# Tuning a nanobody against an M23 peptidase

The surface this nanobody covers is mostly loops, with a short helical stretch and the edges of a few strands. It mixes small hydrophobic patches with exposed backbone and several aspartates, and it belongs to our target, an M23 family peptidase from Demequina. Every structure and binding effect here comes from computation, with nothing measured at the bench.

Target sequence: MGSRAAIATLVMAWTLLGGLTAEGSPGAMIAPLEPMRAVRLFAAPAQPWAAGHRGIDLRAAVGDPVRAPAGGVVMFAGPVVDRVVVTVDHGDGTVSSFEPVADPPAVGTAVSRGDPVGTVASVAGHCAPQVCLHWGVRVDGRYADPLDLLEGFGPVVLLPAP

Starting nanobody: QVQLVETGGGLVQTGGSLRLSCKASGRGFEEYAFGWFRQAPGKERDFVAKIFRSGGFTTYADSVKGRFTISRDNASNMVYLLMNNLKPEDTAVYYCAAQLRGSIYFRLPETYDYWGQGTQVTVSS

Co-folded model of the target and the binder:
């Protein structure tokens, strides 16, 4: 009983996803780095003010292209303390953030899933001395585990801590 | 693949409470996110609540926020919807749904892979 709107949505999402062979749900996210190698997973804090990890950290090399996990609009791109952060508003209350980023797009830039939103910067991140990209996702203003929004391409490789 | 069976519906007065249960059978319960949807006569299925795969994150339709609570118990393969302060507008068939692949459009029924048969909730004045 898929509605006519659902059929149209699936066709549009399929064409935007570049004809992926897997039959996925519309609006599934892709990983912002390829290959995706997580070095630190999401850990919701026990309390809103408590320690936790509000995203995932991905193994990266400086200069790796950072790709939009879903379509949207760049809503922030600029320095926060000592590193550049890029934020993409995907709509329906879902927002991605990425740090550290070099060569970010201008605020207001419309992006499609897979479009570049900068490159991994050389500024030391919280994975130093290794290079990583932090990817955070907010749903309705609260941090969610980004793995819950990815296409189901199988398990994330968790690399050991240095 | 998972099969879903809802229970706990019934007739309740305005201001009352019900707890809906959804038993999931099959493999891989922990790999699914779950949602509750509802359908009033002559209307489309509307999003009520979602609990993400991680189990710590939940989100709700504005019309039920603060009154309804979704939860899951991985040990018993159960999903719950606790409905408090029920209103006549909450009258509908309530469906449990499972989502294997993530989607930013999780409020749309088309993004869910498996559905229960539904359970009727009727809220009288």
């Amino acid at each position: 009983m898929g509605s006519r709107a659902a059929i149209a949505t699936l066709v549009m999402a399929w064409t935007l996803l570049g004809g992926l062979t897997a039959e996925g749900s519309p609006g599934a996210m892709i990983a912002p780095l390829e290959p995706m190698r997580a070095v630190r997973l999401f850990a919701a804090p026990a309390q809103p003010w408590a320690a936790g990890h509000r995203g995932i950290d991905l193994r990266a090399a400086v200069g790796d292209p950072v790709r939009a996990p879903a379509g949207g609009v760049v809503m922030f791109a600029g320095p926060v303390v000592d590193r550049v952060v890029v934020t993409v508003d995907h709509g329906d209350g879902t927002v991605s953030s990425f740090e550290p980023v070099a060569d970010p797009p201008a605020v207001g830039t419309a992006v499609s899933r897979g479009d570049p939103v900068g490159t991994v910067a050389s500024v030391a991140g919280h994975c130093a001395p290794q290079v990583c990209l932090h990817w955070g996702v907010r749903v309705d203003g609260r941090y969610a585990d980004p793995l819950d929004l990815l296409e189901g391409f199988g398990p994330v490789v968790l690399l050991p801590a240095p | 693949q998972v099969q879903l069976v809802e229970t706990g519906g019934g007739l309740v007065q305005t201001g009352g409470s019900l707890r809906l249960s959804c038993k999931a059978s099959g493999r891989g319960f922990e790999e699914y996110a779950f949602g509750w949807f509802r359908q009033a006569p002559g209307k489309e299925r509307d999003f009520v609540a979602k609990i993400f795969r991680s189990g710590g994150f939940t989100t709700y339709a504005d019309s039920v926020k603060g009154r309804f609570t979704i939860s899951r118990d991985n040990a018993s393969n159960m999903v719950y919807l606790l409905m408090n302060n029920l209103k006549p507008e909450d009258t509908a068939v309530y469906y449990c749904a499972a989502q294997l692949r993530g989607s930013i459009y999780f409020r749309l029924p088309e993004t869910y892979d498996y559905w229960g048969q539904g359970t009727q909730v009727t809220v009288s004045s």

Residues are numbered sequentially along each chain, without an antibody numbering scheme. The nanobody meets the target through its CDR2 and CDR3 loops. Each step changes the best design so far, called the template, and is compared with it.

## 1. T111V

Between the template and the T111V variant, neither is predicted to be the better binder. The CDR3 threonine has no lasting contact, and the similarly sized valine only grazes target P26, so there seems little to gain or lose. We keep threonine.

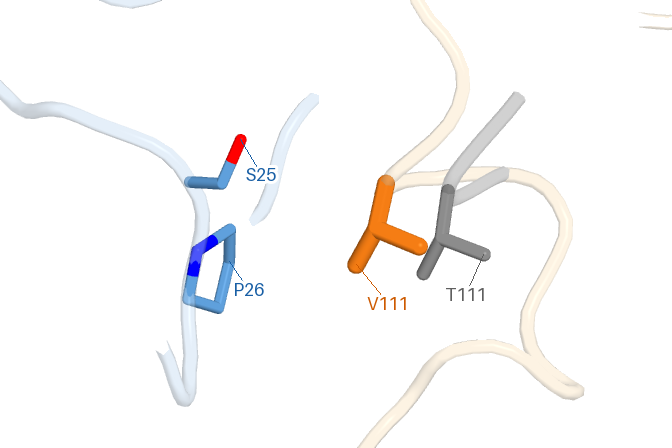
T111V near target S25 and P26, with the old side chain gray, the new one orange and target residues blue. These views use one predicted model apiece and draw its polar contacts as dashes; a bond that most other predictions lack is treated as absent in the text.

## 2. F52R

The predicted affinity with F52R trails the template's by a wide margin. In CDR2, F52 rests against target D148 and L149. Arginine might seem a good partner for an aspartate, but the variant cannot be placed reliably on the target. A flexible, charged chain is probably a poor substitute for a flat ring beside leucine. F52 stays.

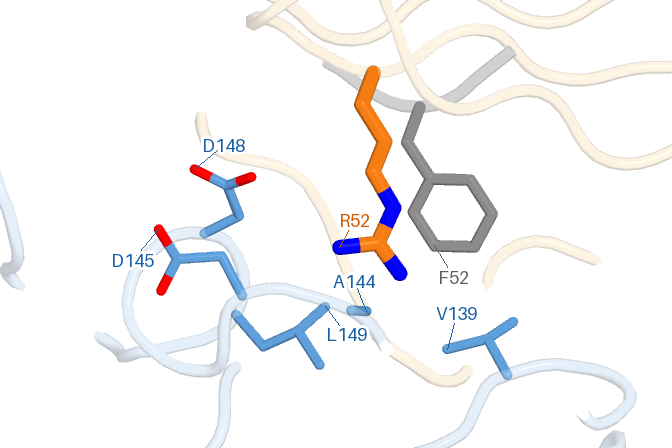
F52R with target V139, A144, D145, D148 and L149.

## 3. R53E and T58Q

R53E with T58Q is expected to leave the nanobody far less able to bind, and no convincing bound structure emerges. Binder R53 forms a salt bridge with target D148 and a hydrogen bond to the backbone of target L147. Glutamate would replace that attraction with repulsion. Binder T58 bonds to target R142 through its backbone, which glutamine could also do. The charge reversal is thus the likelier culprit, though it is not tested alone. Both changes are dropped.

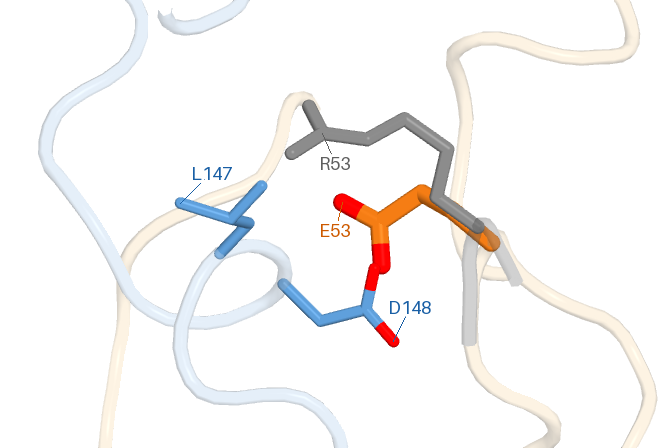
R53E beside target L147 and D148.

## 4. F57Y and R107Q

The F57Y and R107Q pair is modelled as strongly affinity-lowering, with no dependable binding position. Binder F57 lies across target V139, R142, Y143 and A144, where tyrosine would have to fit an extra hydroxyl. Binder R107 bonds to the backbone of target D92 and makes a salt bridge with target D140, which neutral glutamine cannot do. Either change could be responsible, and neither is kept.

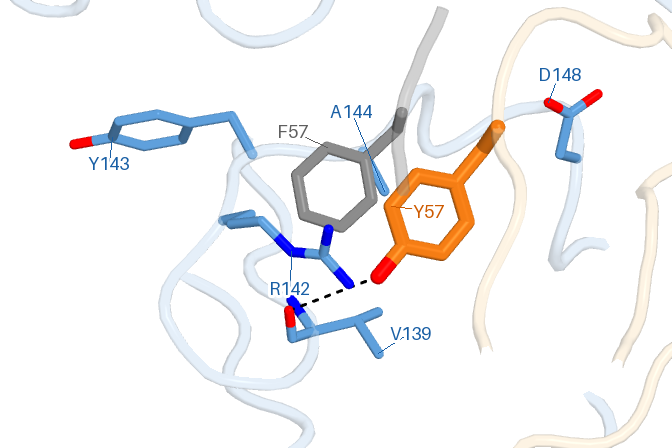
F57Y with target V139, R142, Y143, A144 and D148.

## 5. S54K and F57L

With S54K and F57L present, the nanobody's hold is predicted to loosen. Binder S54 hydrogen-bonds to target D148 through both backbone and hydroxyl. Lysine gives up these bonds and leans on target D145, while leucine at 57 no longer reaches target Y143. The whole nanobody shifts, and its I104 parts from target T94. A positive charge apparently does not make up for the lost fit, so the template stands.

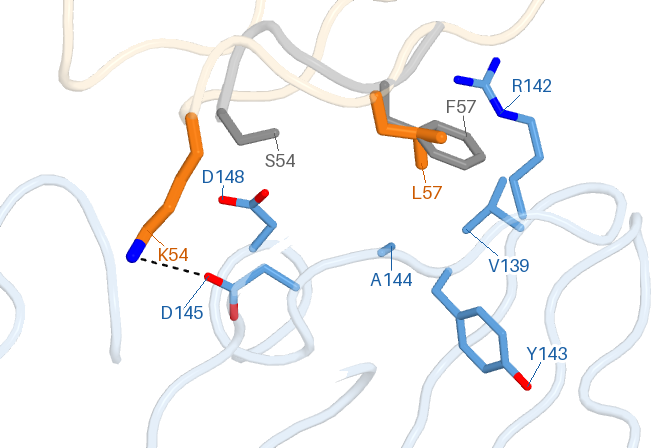
S54K and F57L among target V139, R142, Y143, A144, D145 and D148.

## 6. T59V and E110S

Modelling T59V with E110S suggests better binding. Binder T59 hydrogen-bonds to target D140, whereas valine only brushes target V139, D140 and R142. Binder E110 grazes target A6, and serine makes no lasting contact. These contacts do not explain the gain. Shedding a negative charge near an acidic surface may help, but neither change can be credited alone. Both enter the template.

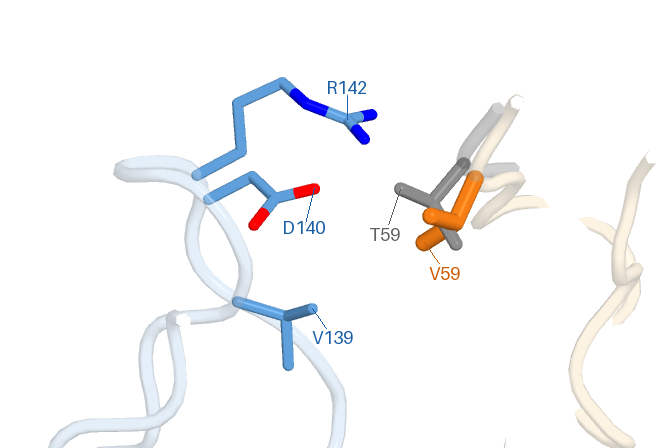
T59V beside target V139, D140 and R142.

## 7. F52E and S103H

Of the template and the variant carrying F52E and S103H, the better predicted binder is the template, by far. Glutamate at 52 loses the ring's contact with target L149 and brings a like charge close to target D148. Histidine at 103 just skims target G27, A28 and L149, as serine does. Binder Y105 and R107 gain packing against target D92, but this does not offset what is probably damage at position 52.

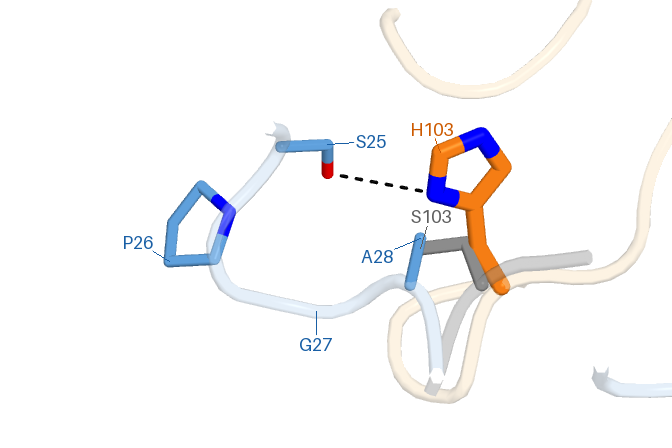
S103H beside target S25, P26, G27 and A28.

## 8. F57L

The computed affinity with F57L alone roughly equals the template's. Leucine keeps contact with target R142 and A144 while giving up V139 and Y143, so a smaller hydrophobic side chain seems sufficient in this setting. That casts suspicion on S54K in step 5, although the template has changed since then. F57 stays.

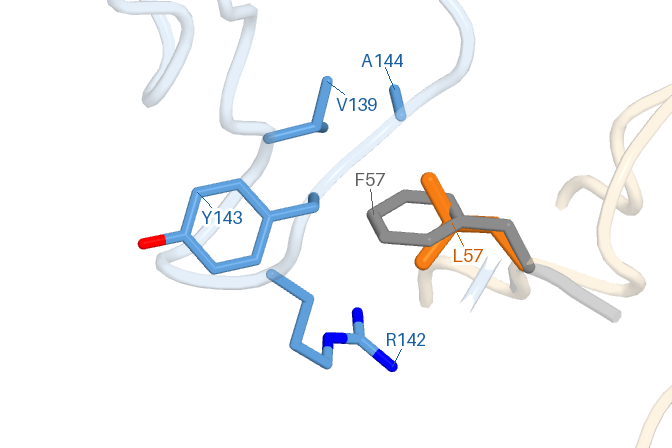
F57L with target V139, R142, Y143 and A144, the old binder overlaid on the new pose.

## 9. S54A and I104V

S54A with I104V is expected to leave the nanobody less able to bind. Alanine keeps the backbone bond to target D148 but lacks the hydroxyl for the side-chain bond. In CDR3, valine preserves isoleucine's backbone bond to target G27 and its packing against target G27, M29 and T94, and also touches H90. The missing hydroxyl is the most visible loss, though the smaller valine may contribute. Neither change is kept.

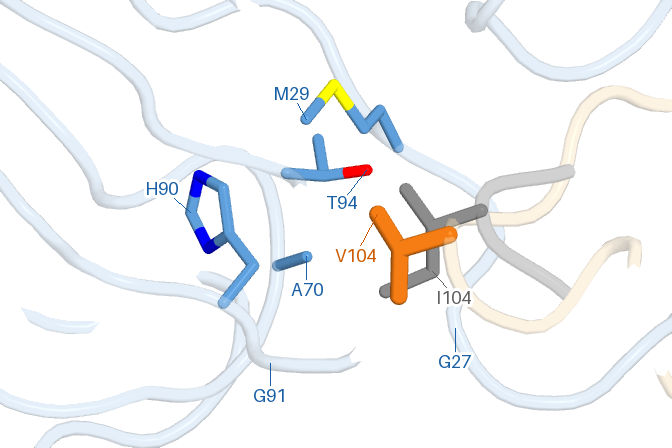
I104V among target G27, M29, A70, H90, G91 and T94.

## 10. G55W

G55W is modelled as affinity-enhancing. The CDR2 glycine has no side chain and no lasting contact, while tryptophan lays its broad ring against target F42, A43 and A44. Covering this extra hydrophobic loop surface, with the existing contacts intact, probably explains the gain. W55 joins the template.

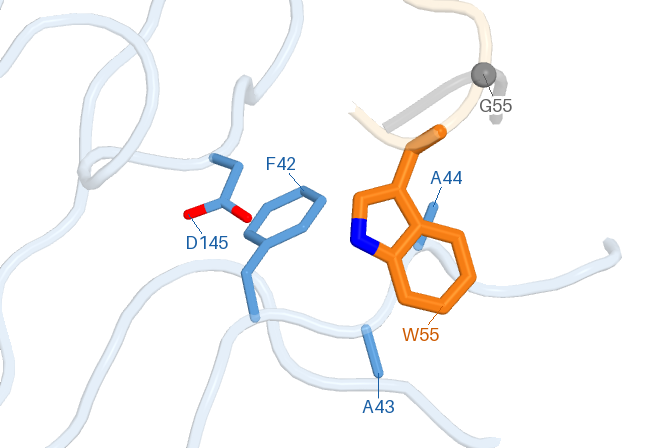
G55W with target F42, A43, A44 and D145.

## 11. F57D and G102W

With F57D and G102W in place, the hold is predicted to loosen sharply, and the variant finds no reliable position on the target. Aspartate would put a charge on the largely nonpolar patch under binder F57. Binder G102 pairs backbone to backbone with target L150, a close approach that tryptophan may obstruct. The effects cannot be separated, and both changes are discarded.

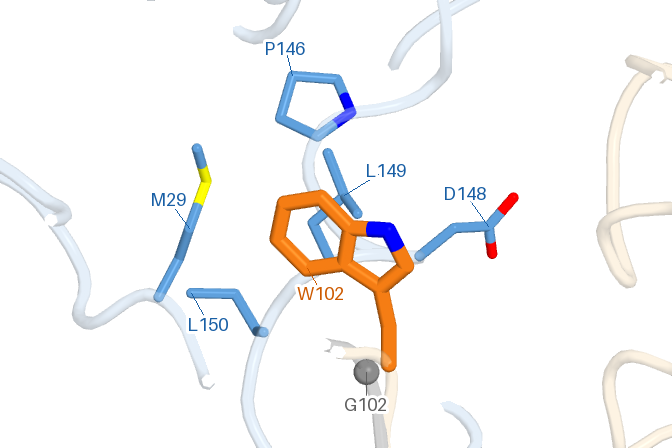
G102W near target M29, P146, D148, L149 and L150, with the variant overlaid on the earlier design's pose.

## 12. L100I

Modelling L100I suggests essentially unchanged binding. The CDR3 leucine only grazes target G152, and isoleucine has no steady partner. Moving a side-chain branch at the rim of the interface seems to matter little, and leucine stays.

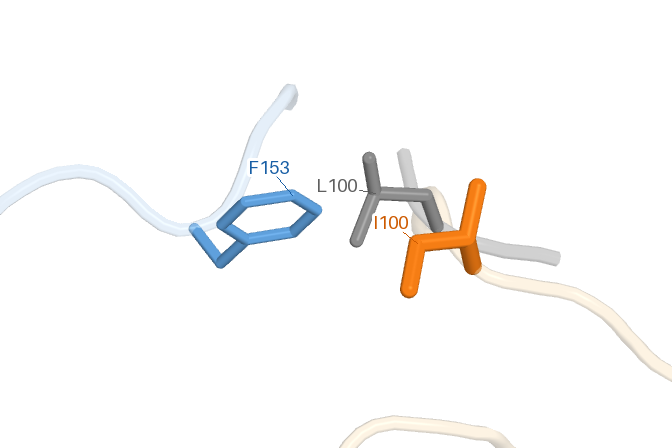
L100I near target F153.

## 13. E31R and Y105K

Between the template and the variant with E31R and Y105K, the better predicted binder is the variant. Binder Y105 rests on target G27. Lysine lies along both P26 and G27 and adds a salt bridge to target D92, using its hydrocarbon stem as well as its charged tip. In CDR1, E31 has no lasting contact, and arginine just brushes target F153. The bridge is an appealing explanation, but both changes add positive charge against an acidic site, and either may help. Both are carried forward.

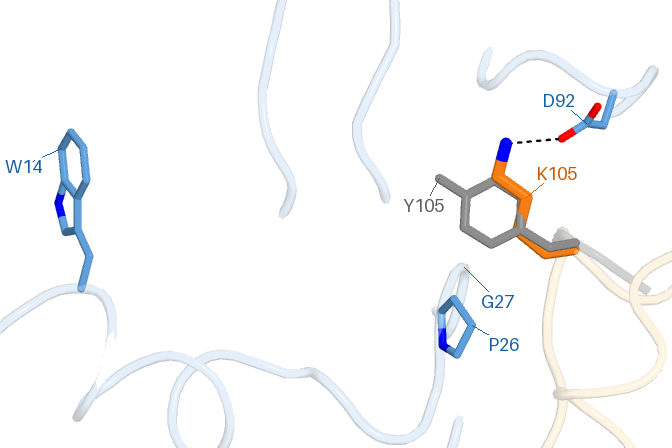
Y105K with target W14, P26, G27 and D92.

## 14. F57L and I104V

The predicted affinity with F57L and I104V falls far behind the template's. Leucine again loses target V139 and Y143, while valine retains isoleucine's contacts with target G27, M29 and T94. Next door, binder K105 loses its bridge to target D92. Since F57L alone is tolerated in step 8, the cost may come from valine, from trimming both side chains at once, or from the newer template. We keep F57 and I104.

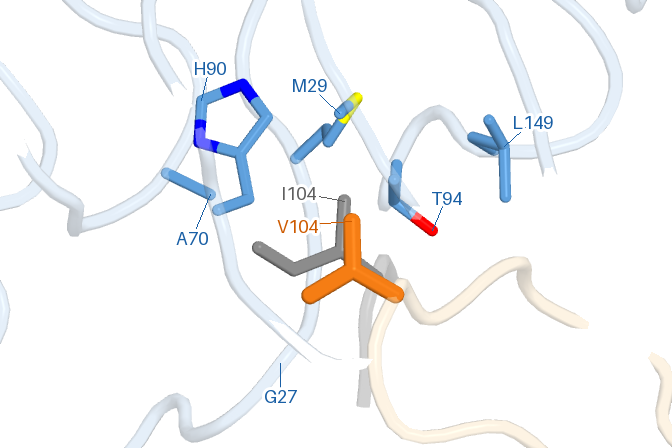
I104V among target G27, M29, A70, H90, T94 and L149.

## 15. S54Q and R107N

S54Q with R107N is expected to leave the nanobody much less able to bind. Glutamine trades serine's hydrogen bonds to target D148 for glancing contact with D145 and D148. Asparagine, shorter than arginine and uncharged, loses the links to target D92 and D140. Binder R53 gains a bond to the backbone of target D148, but binder F52 slips off target L149. Losing polar anchors in both loops plausibly explains the drop, and the template stands.

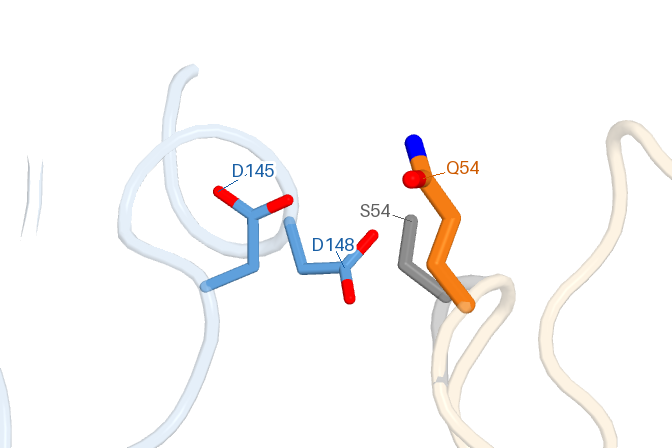
S54Q beside target D145 and D148.

## 16. F57E and I104Y

The F57E and I104Y pair is computed to be strongly affinity-lowering. Of the phenylalanine's partners, glutamate keeps only target R142, and binder T58 loses its backbone bond to that residue. Tyrosine retains isoleucine's contacts and adds target A70 and H90. Binder S54 and W55 also gain hydrogen bonds, to target D145 and the backbone of target F42 respectively. The charge at 57 may outweigh these additions, or tyrosine may crowd its niche. Neither change is kept.

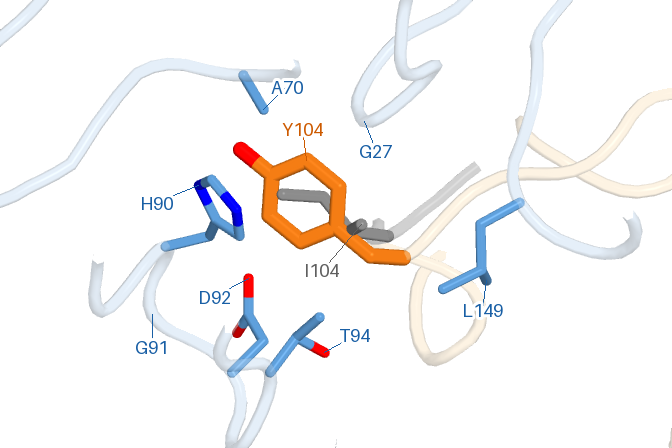
I104Y among target G27, A70, H90, D92, T94 and L149.

## 17. W55G and F57G

With W55G and F57G present, the hold is predicted to loosen greatly. Position 55 lets go of target F42, A43 and A44, position 57 leaves its patch around target Y143, and binder T58 again loses its bond to target R142. Binder S54, V59 and I104 pick up contacts with target D145, V139 and L149 respectively, but these apparently cannot replace two aromatic side chains. The template is unchanged.

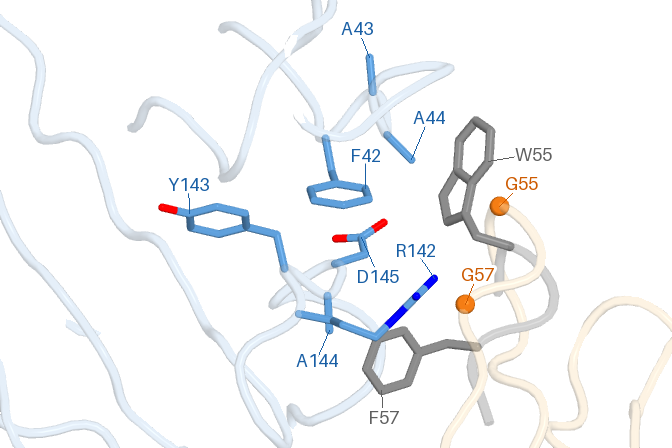
W55G and F57G with target F42 to A44 and R142 to D145.

## What this target wants

The best design is the template from step 13, carrying E31R, G55W, T59V, Y105K and E110S. It is predicted to bind far better than the starting nanobody, and its interface is modelled with confidence.

Final nanobody: QVQLVETGGGLVQTGGSLRLSCKASGRGFERYAFGWFRQAPGKERDFVAKIFRSWGFTVYADSVKGRFTISRDNASNMVYLLMNNLKPEDTAVYYCAAQLRGSIKFRLPSTYDYWGQGTQVTVSS

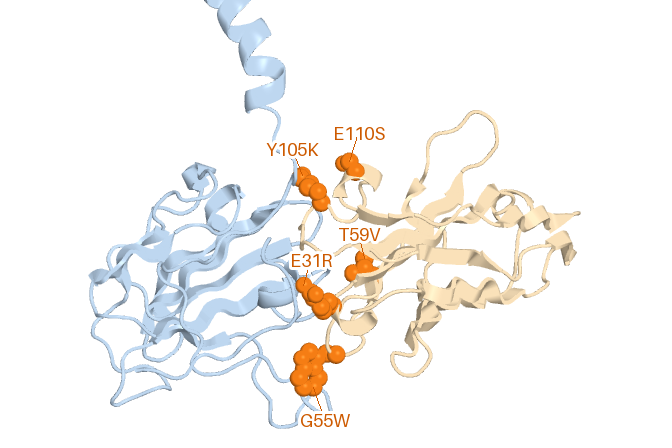
The final complex, with the target pale blue, the binder pale orange and side chains that differ from the start as orange spheres.

In CDR2, the predictions favor hydrophobic side chains around a polar core. Binder F52 covers target L149, W55 covers the target loop from F42 to A44, and F57 covers the patch around target V139 and A144. Between them, the binder's positive R53 and small, hydroxyl-bearing S54 hold target D148.

In CDR3, they favor G102 and I104 pairing with the target's backbone, with the isoleucine side chain against target M29 and T94. Long, positive side chains at binder positions 105 and 107 reach target D92 and D140. Peripheral binder positions 100 and 111 tolerate the conservative swaps tried.

The predictions argue against a charge at binder position 52, acidic residues at 53 or 57, replacing S54 or R107, bulk at 102, and shrinking 57 together with 55 or 104. Most of these warnings come from paired changes, so they apply more firmly to the combinations than to any single residue.